# Reading a nanobody interface one swap at a time

The target, a transposase InsH N-terminal domain-containing protein from Candidatus Kuenenbacteria: MQHPTDKTSKMLLTTEAELFDKLIDKNDPFRKLEKIIDFDELSEPLRECYSDIGSDGIDVAKGFKALLVQFWEDYSDREMEKALRYNIAIRWFAGFSLTEDTPDHSYFGKLRRRIGPSKLADIFNRVNAILKQYGLFGID

The starting binder, a nanobody: QVQLVESGGGLVQPGGRLRLSCAASGFTKHIFVMQWYRQSPGTERELVAAILYRFGYTDYGDSVKGRFTISRDNAKTTVYLEMNSLKPEDTATYYCSAANFFGSYWGRGTQVTVSS

Co-folded model of the target and the binder:
């Protein structure tokens, strides 16, 4: 059975999950983060910062994951917009489907302002604590 | 080596002012947030102020809001805490904290004593 024939037969339907699994390096650091952190649980305290859940079309966990990437990569808002739109690993990590519209650059500043530095620092410290627990990065 | 060095603490009368500095060095990854905490004997550490270093957004503990201001040096990895209208209740060891995505780091602290 040939590779092309197998791929043609599997054209019945390759799911987005299968595409992401195939296209994103298994050693990508965002895959490791996704495995060890429950982002739905972690982002739940931020839900109260939203005046209308889902009104922007972006769930609280998606928004938080996008901010986390922005801080991780030190992206400007315009760089983050481009990364979320065109980087498949970042799109997957933040929870956006392949065809889903992604936010423009103005979204990230609004979200940071709505959450505020204290809550972001608290959640960031919790992420750091989990990373330390798994031996990924230490604190002196 | 990652280092946070606080300075500017001391003895001051009630109603006085102090400026604390925290100089960060040795980071290979950029810092996202810098914070000031304080602790009095027999109490848990209390968040005083926070700043998202790159973006400049700030927040404050309720007990210091309106009296304290956190700011940053645009040219250096340094944050400041301007403390005005100091009260005896502000007496504590003040700790600088910095976090990037890979770790959370603390200074050794600087003592602030507000006493008549």
């Amino acid at each position: 059975m040939q590779h092309p024939t197998d791929k043609t037969s599997k054209m019945l339907l390759t799911t987005e999950a299968e595409l992401f699994d195939k296209l994103i390096d298994k050693n990508d650091p965002f895959r490791k983060l996704e495995k060890i952190i429950d982002f739905d649980e972690l982002s739940e305290p931020l839900r109260e910062c939203y005046s209308d859940i889902g009104s922007d079309g972006i769930d609280v966990a998606k928004g938080f994951k996008a901010l986390l990437v922005q801080f991780w990569e030190d992206y400007s808002d315009r760089e983050m917009e481009k990364a979320l739109r065109y980087n498949i690993a970042i799109r997957w990590f933040a929870g956006f489907s392949l065809t889903e519209d992604t936010p423009d650059h103005s979204y990230f500043g609004k979200l940071r302002r709505r959450i505020g530095p204290s809550k972001l620092a608290d959640i960031f410290n919790r992420v750091n604590a989990i990373l330390k627990q798994y031996g990924l990065f230490g604190i002196d | 080596q990652v280092q946070l060095v606080e300075s500017g603490g001391g003895l001051v009368q009630p109603g006085g002012r102090l400026r604390l500095s925290c100089a960060a060095s040795g980071f290979t990854k950029h810092i996202f947030v810098m914070q000031w905490y304080r602790q009095s004997p027999g109490t848990e550490r209390e968040l005083v102020a926070a700043i998202l270093y790159r973006f400049g957004y700030t927040d404050y503990g309720d007990s210091v809001k309106g009296r304290f201001t956190i700011s940053r040096d645009n040219a250096k990895t340094t944050v400041y805490l301007e403390m005005n209208s100091l009260k005896p209740e502000d007496t504590a060891t003040y700790y600088c904290s910095a976090a990037n995505f890979f770790g959370s780091y603390w200074g050794r602290g600087t003592q602030v004593t507000v006493s008549s």

The site is mostly helical. One stretch of the target presents the aromatic F71 and W72 beside the acidic D74, while another runs from R112 and R113 through P117 and S118 to F124, N125 and N128. All three of the nanobody's binding loops, CDR1, CDR2 and CDR3, reach this surface. Numbering is sequential along each chain and follows no antibody scheme.

Every structure and binding outcome here is computed, not measured. Each variant carries one swap in the binder and is compared with the parent, the best design up to that point.

## CDR3 and CDR2 against the target's helices

Q: Could you tell me whether A99->E, in CDR3, loses or gains affinity relative to the parent?

A: It loses predicted affinity. The binder's A99 only grazes target N125, and with glutamate the complex has no reliable pose. The position lies near target F124, so a plausible cause is the cost of burying a charge beside an aromatic ring.

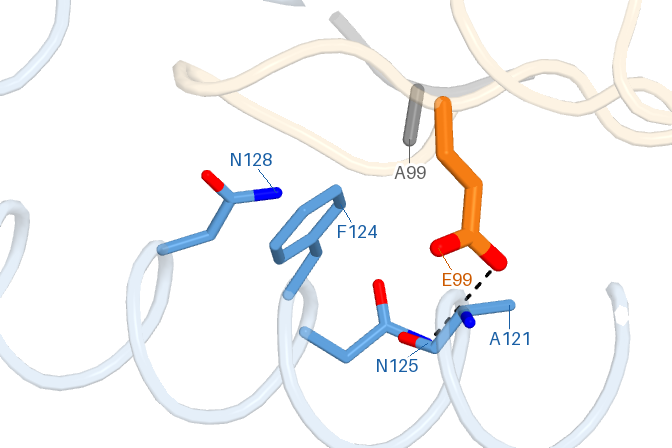
A99->E near target A121, F124, N125 and N128, with the old side chain gray, the new one orange and target residues blue. Dashes in these pictures mark polar contacts in a single prediction; the description keeps to bonds found in a majority of the models.

Q: Does F55->N, in CDR2, make this a better binder?

A: No, a worse one, as predicted. The binder's F55 rests against target Q70, F71 and R112, and the asparagine variant cannot be placed with confidence. A small polar amide probably cannot replace the broad surface of a ring.

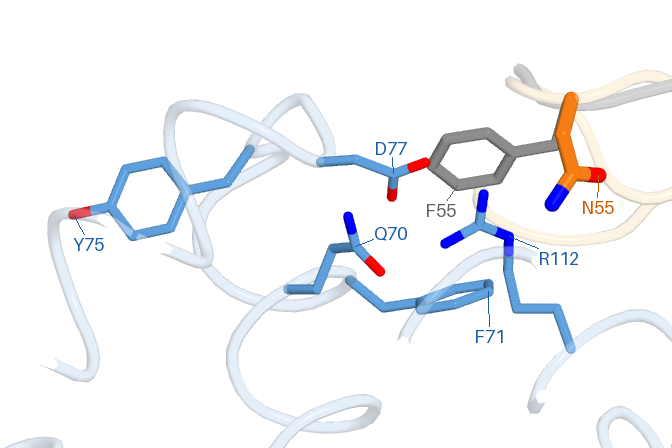
F55->N, laid onto the parent's pose, with target Q70, F71, Y75, D77 and R112.

Q: I wonder whether N100->D, in CDR3, makes this a weaker binder?

A: Yes, it is predicted to be weaker. The binder's N100 hydrogen-bonds to target N128 through its backbone, and the variant has no dependable pose. Aspartate has the same backbone and nearly the same shape, so the charge or a change in loop conformation may be responsible.

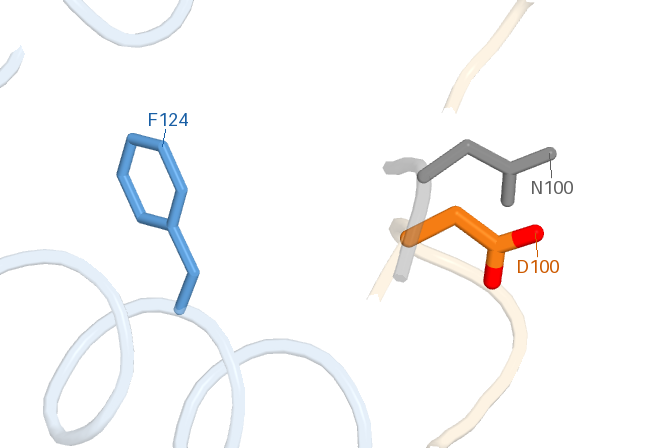
N100->D with target F124.

Q: What's the verdict on A99->V?

A: Favourable: predicted binding improves greatly. Where alanine hardly reached target N125, valine packs against F124, as the binder's V33 now does too. The binder's F101 shifts off target L68, F124 and V127 and onto F137. A compact, branched hydrocarbon seems to fill space beside F124 without the penalty of a charge. This variant becomes the parent.

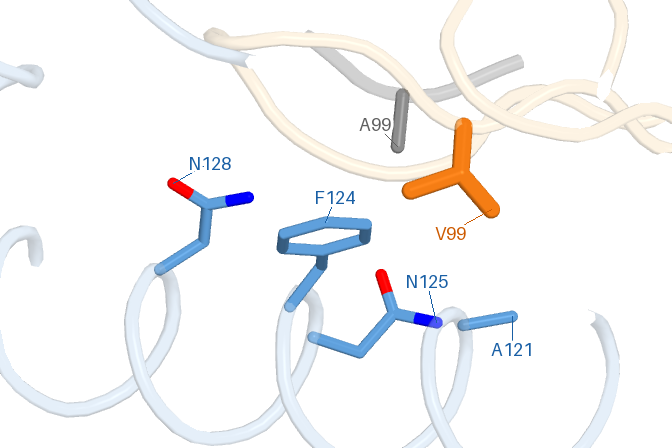
A99->V with target A121, F124, N125 and N128.

Q: Is complex formation favoured or disfavoured by N100->S?

A: Disfavoured, in the prediction. In this parent N100 has no lasting target contact, whereas serine makes a backbone hydrogen bond to N128. However, the binder's H30 moves from target F71 and D74 to W72, and its F32 loses W72. Asparagine may help shape the loop, which would fit both swaps here, and a new hydrogen bond need not be a net gain.

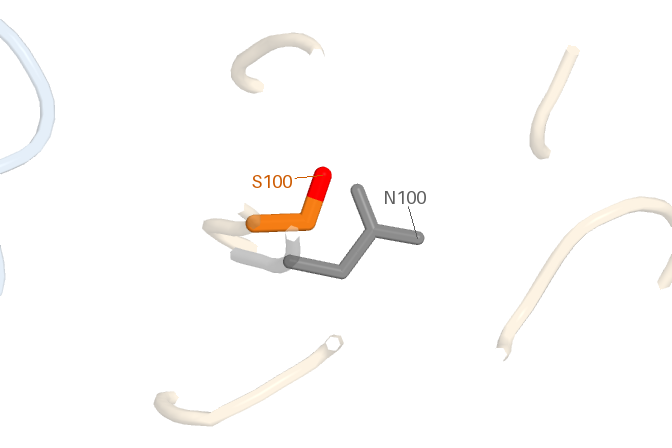
N100->S, with no target residue close enough to be drawn.

## CDR2 and CDR1, around target F71 and P117

Q: Does the F55->Q variant lose or gain affinity against the parent?

A: It loses a great deal of predicted affinity. Glutamine keeps the contact with target R112 but gives up Q70 and F71. The binder's F32 also loses W72, and its V33 loses F124. The ring at 55 therefore appears to help seat the neighbouring loop as well as itself.

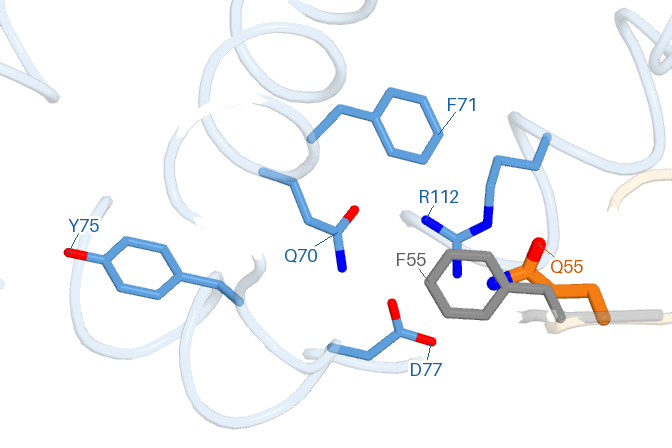
F55->Q with target Q70, F71, Y75, D77 and R112.

Q: Does I51->W, in CDR2, make a better binder?

A: No, its predicted binding is about the same. Both side chains only brush target P117. The binder's F102 gains target F137 while its D59 loses a hydrogen bond to S118. The added bulk itself finds no new target surface, so the parent keeps isoleucine.

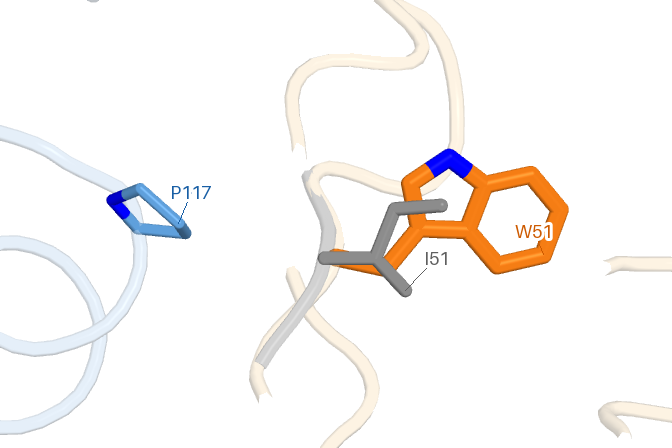
I51->W with target P117.

Q: Might I51->V make this a weaker binder?

A: Not weaker, just equivalent in the model. Valine skims target P117 as isoleucine does, and the other contacts hold. Since neither enlarging nor trimming it matters much, this side chain probably contributes little to the interface.

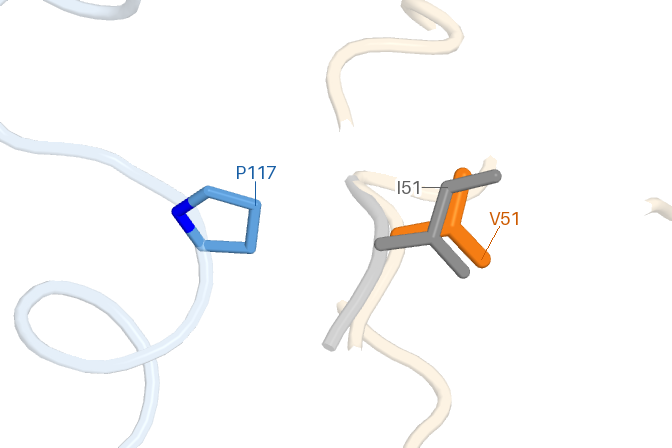
I51->V with target P117.

Q: What's the verdict on H30->F, in CDR1?

A: Unfavourable, with much weaker predicted binding. Both rings pack against target D74, but histidine also hydrogen-bonds to the backbone of F71, which a phenyl ring cannot do. Despite new contacts elsewhere, the binder's F32 loses target W72, and its V33 and V99 both lose F124. A polar ring seems better suited to this acidic edge of the site.

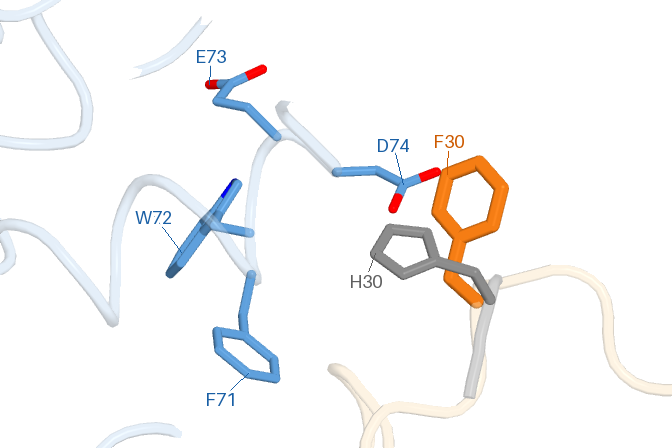
H30->F with target F71, W72, E73 and D74.

Q: Is complex formation favoured or disfavoured by F55->Y?

A: Neither; the predicted effect is negligible. Tyrosine loses target Q70 but still lies against F71 and R112. Set beside asparagine and glutamine, this suggests that the aromatic ring is what counts and that a hydroxyl is tolerated. F55 stays in the parent.

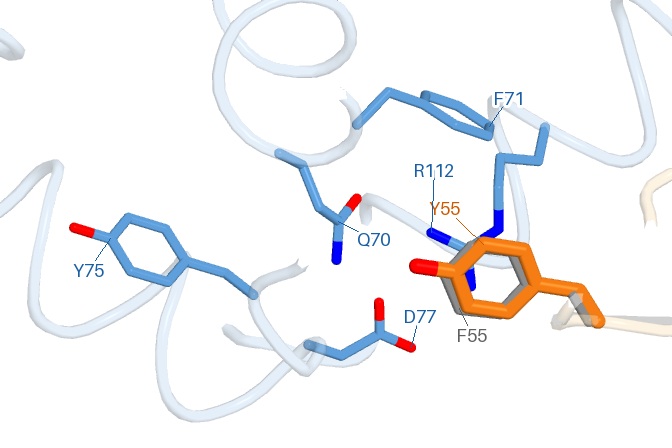
F55->Y with target Q70, F71, Y75, D77 and R112.

Q: Could you say whether D59->Y, in CDR2, loses or gains affinity?

A: It is predicted to lose affinity. Aspartate packs against target P117 and hydrogen-bonds to S118. Tyrosine touches both but drops the hydrogen bond, and the binder's F102 picks up F137. S118 sits at the start of a helix, where a short acidic side chain is often a good partner, and extra packing apparently does not make up for it.

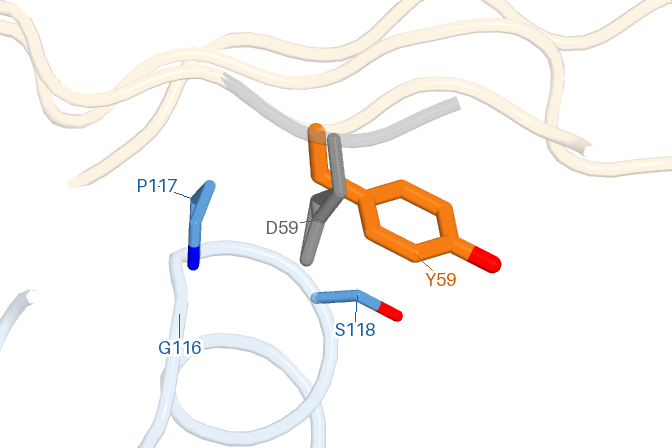
D59->Y with target G116, P117 and S118.

## The hydrophobic patch and the arginine edge

Q: Does F101->L, in CDR3, make this a better binder?

A: Yes, the prediction says it does. Phenylalanine packs against target W72 and F137, whereas leucine keeps W72 and exchanges F137 for L131. The binder's V99 also gains target N125. A smaller aliphatic side chain may settle into this hydrophobic patch more easily than a rigid ring. The new parent carries V99 and L101.

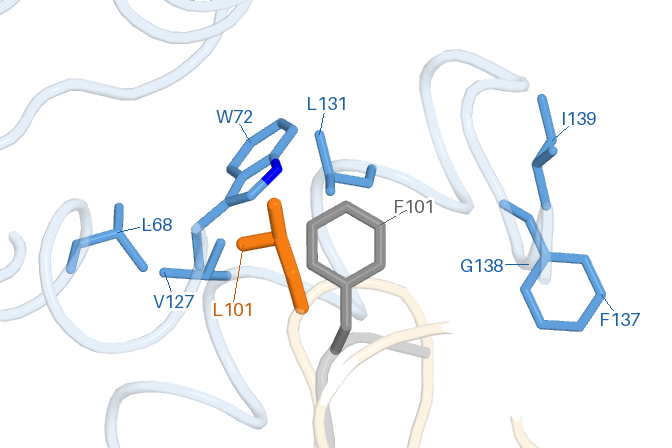
F101->L with target L68, W72, V127, L131, F137, G138 and I139.

Q: On this parent, I wonder whether F55->N makes a weaker binder?

A: Yes, a far weaker one by prediction. Asparagine hydrogen-bonds to target R112 but lacks the ring's packing against Q70, F71 and R112. As with glutamine, the binder's F32 loses W72 and its V33 loses F124, and here its R54 also loses a hydrogen bond to the D74 backbone. Polar contact again seems a poor substitute for an aromatic face.

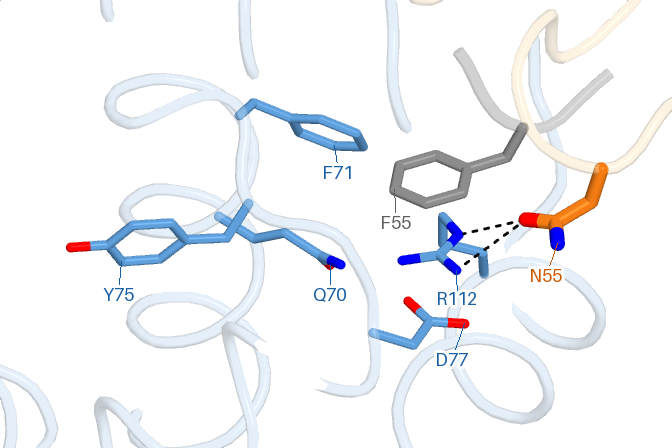
F55->N with target Q70, F71, Y75, D77 and R112.

Q: What's the verdict on Y57->D, in CDR2?

A: Favourable: computed binding improves. Tyrosine packs against target R112 and hydrogen-bonds to R113, while aspartate only skirts those arginines and P117. The binder's F102 also loses target G138, so direct contacts do not explain the gain. Longer-range attraction between the acid and the arginines is one possibility, though no salt bridge appears. D57 joins V99 and L101 in the parent.

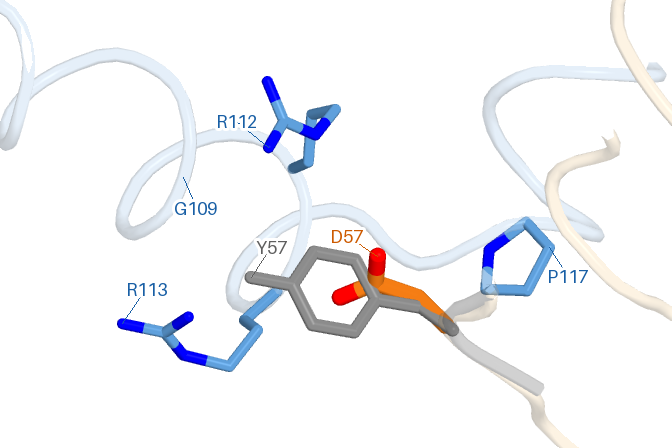
Y57->D with target G109, R112, R113 and P117.

Q: Is complex formation favoured or disfavoured by V99->A, which restores the starting residue?

A: The model disfavours it. Valine packs against target F124 and N125, but alanine scarcely reaches N125. The binder's L101 gains target L68, yet its V33 loses F124, F32 loses W72 and R54 loses S76. Valine's contribution thus persists alongside the later swaps, probably because it supports the packing around it.

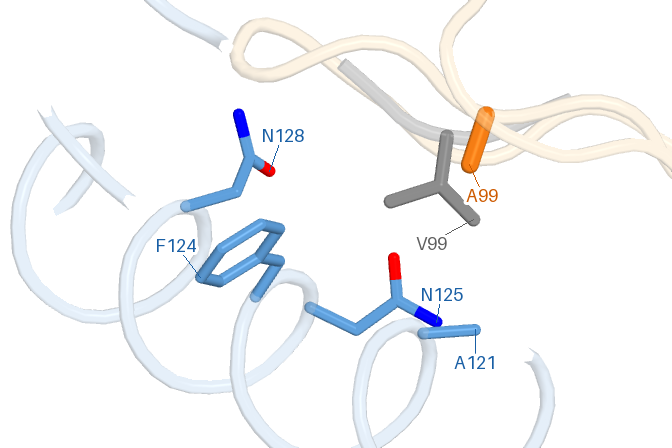
V99->A with target A121, F124, N125 and N128.

Q: Does the L101->M variant lose or gain affinity relative to the parent?

A: Neither, as far as the prediction can tell. Methionine keeps target W72 and lets go of L131. That makes the L131 contact an unlikely sole explanation for leucine's advantage over phenylalanine; a flexible, nonaromatic side chain against W72 may be enough. The parent keeps leucine.

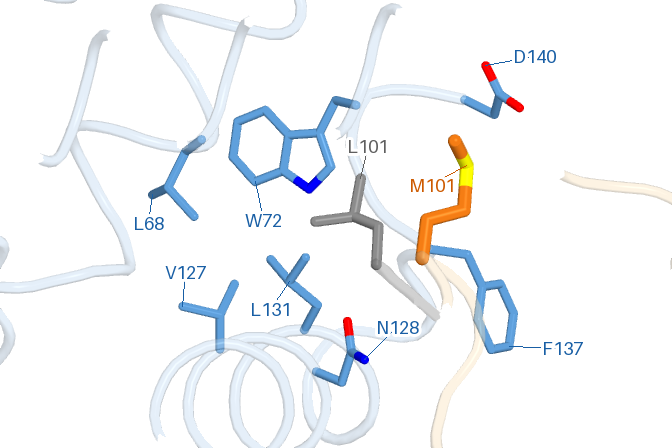
L101->M with target L68, W72, V127, N128, L131, F137 and D140.

Q: Does I51->L make this a better binder?

A: No, it is modelled as much the same. Leucine has only the same glancing contact with target P117, and the binder's V33 loses P117 without evident cost. As with tryptophan and valine, the position seems indifferent among hydrophobic side chains, and I51 stays.

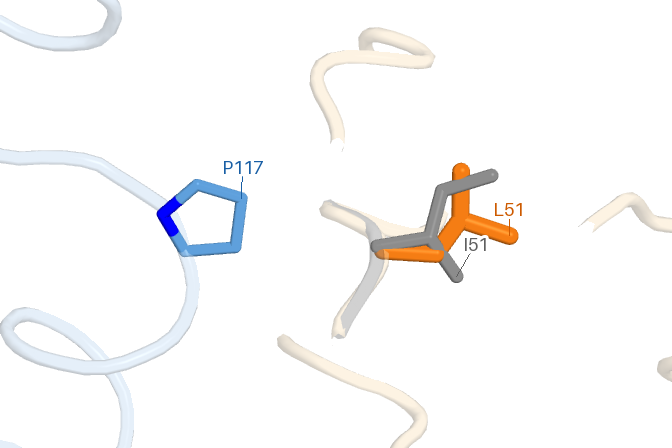
I51->L with target P117.

## The whole interface

The best design overall carries Y57->D, A99->V and F101->L: QVQLVESGGGLVQPGGRLRLSCAASGFTKHIFVMQWYRQSPGTERELVAAILYRFGDTDYGDSVKGRFTISRDNAKTTVYLEMNSLKPEDTATYYCSAVNLFGSYWGRGTQVTVSS

It is predicted to bind far better than the starting nanobody, and its interface is modelled with confidence.

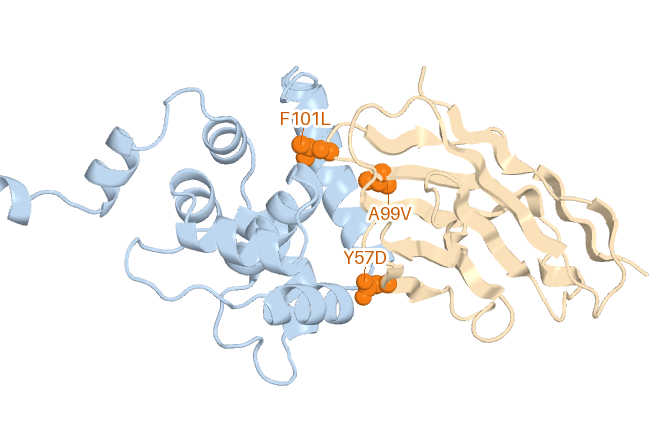
The final complex, with the target pale blue, the binder pale orange and the side chains that differ from the start as orange spheres.

The predictions favour a hydrophobic centre built on target F71, W72 and F124. The binder's F32 touches all of these, with V33 against F124 and L52 against F71, although none of these binder positions is varied here. Around them, the models prefer an aromatic ring at binder position 55, a compact valine at 99, and leucine or methionine at 101.

At the rim, they favour polar residues in particular places: histidine at 30 beside target D74, aspartate at 59 bonding to S118, and aspartate at 57 near R112 and R113. Asparagine is preferred at 100, perhaps for loop shape. The final model also has salt bridges from the binder's R54 to target D74 and from K29 to D140, whose importance is untested. Position 51 accepts every hydrophobic residue tried.

The predictions argue against amide side chains at 55, glutamate or alanine at 99, aspartate or serine at 100, phenylalanine at 30 and tyrosine at 59. Above all, they tend to favour keeping the binder's F32 on target W72 and its V33 on F124, since those contacts disappear in each of the largest predicted losses.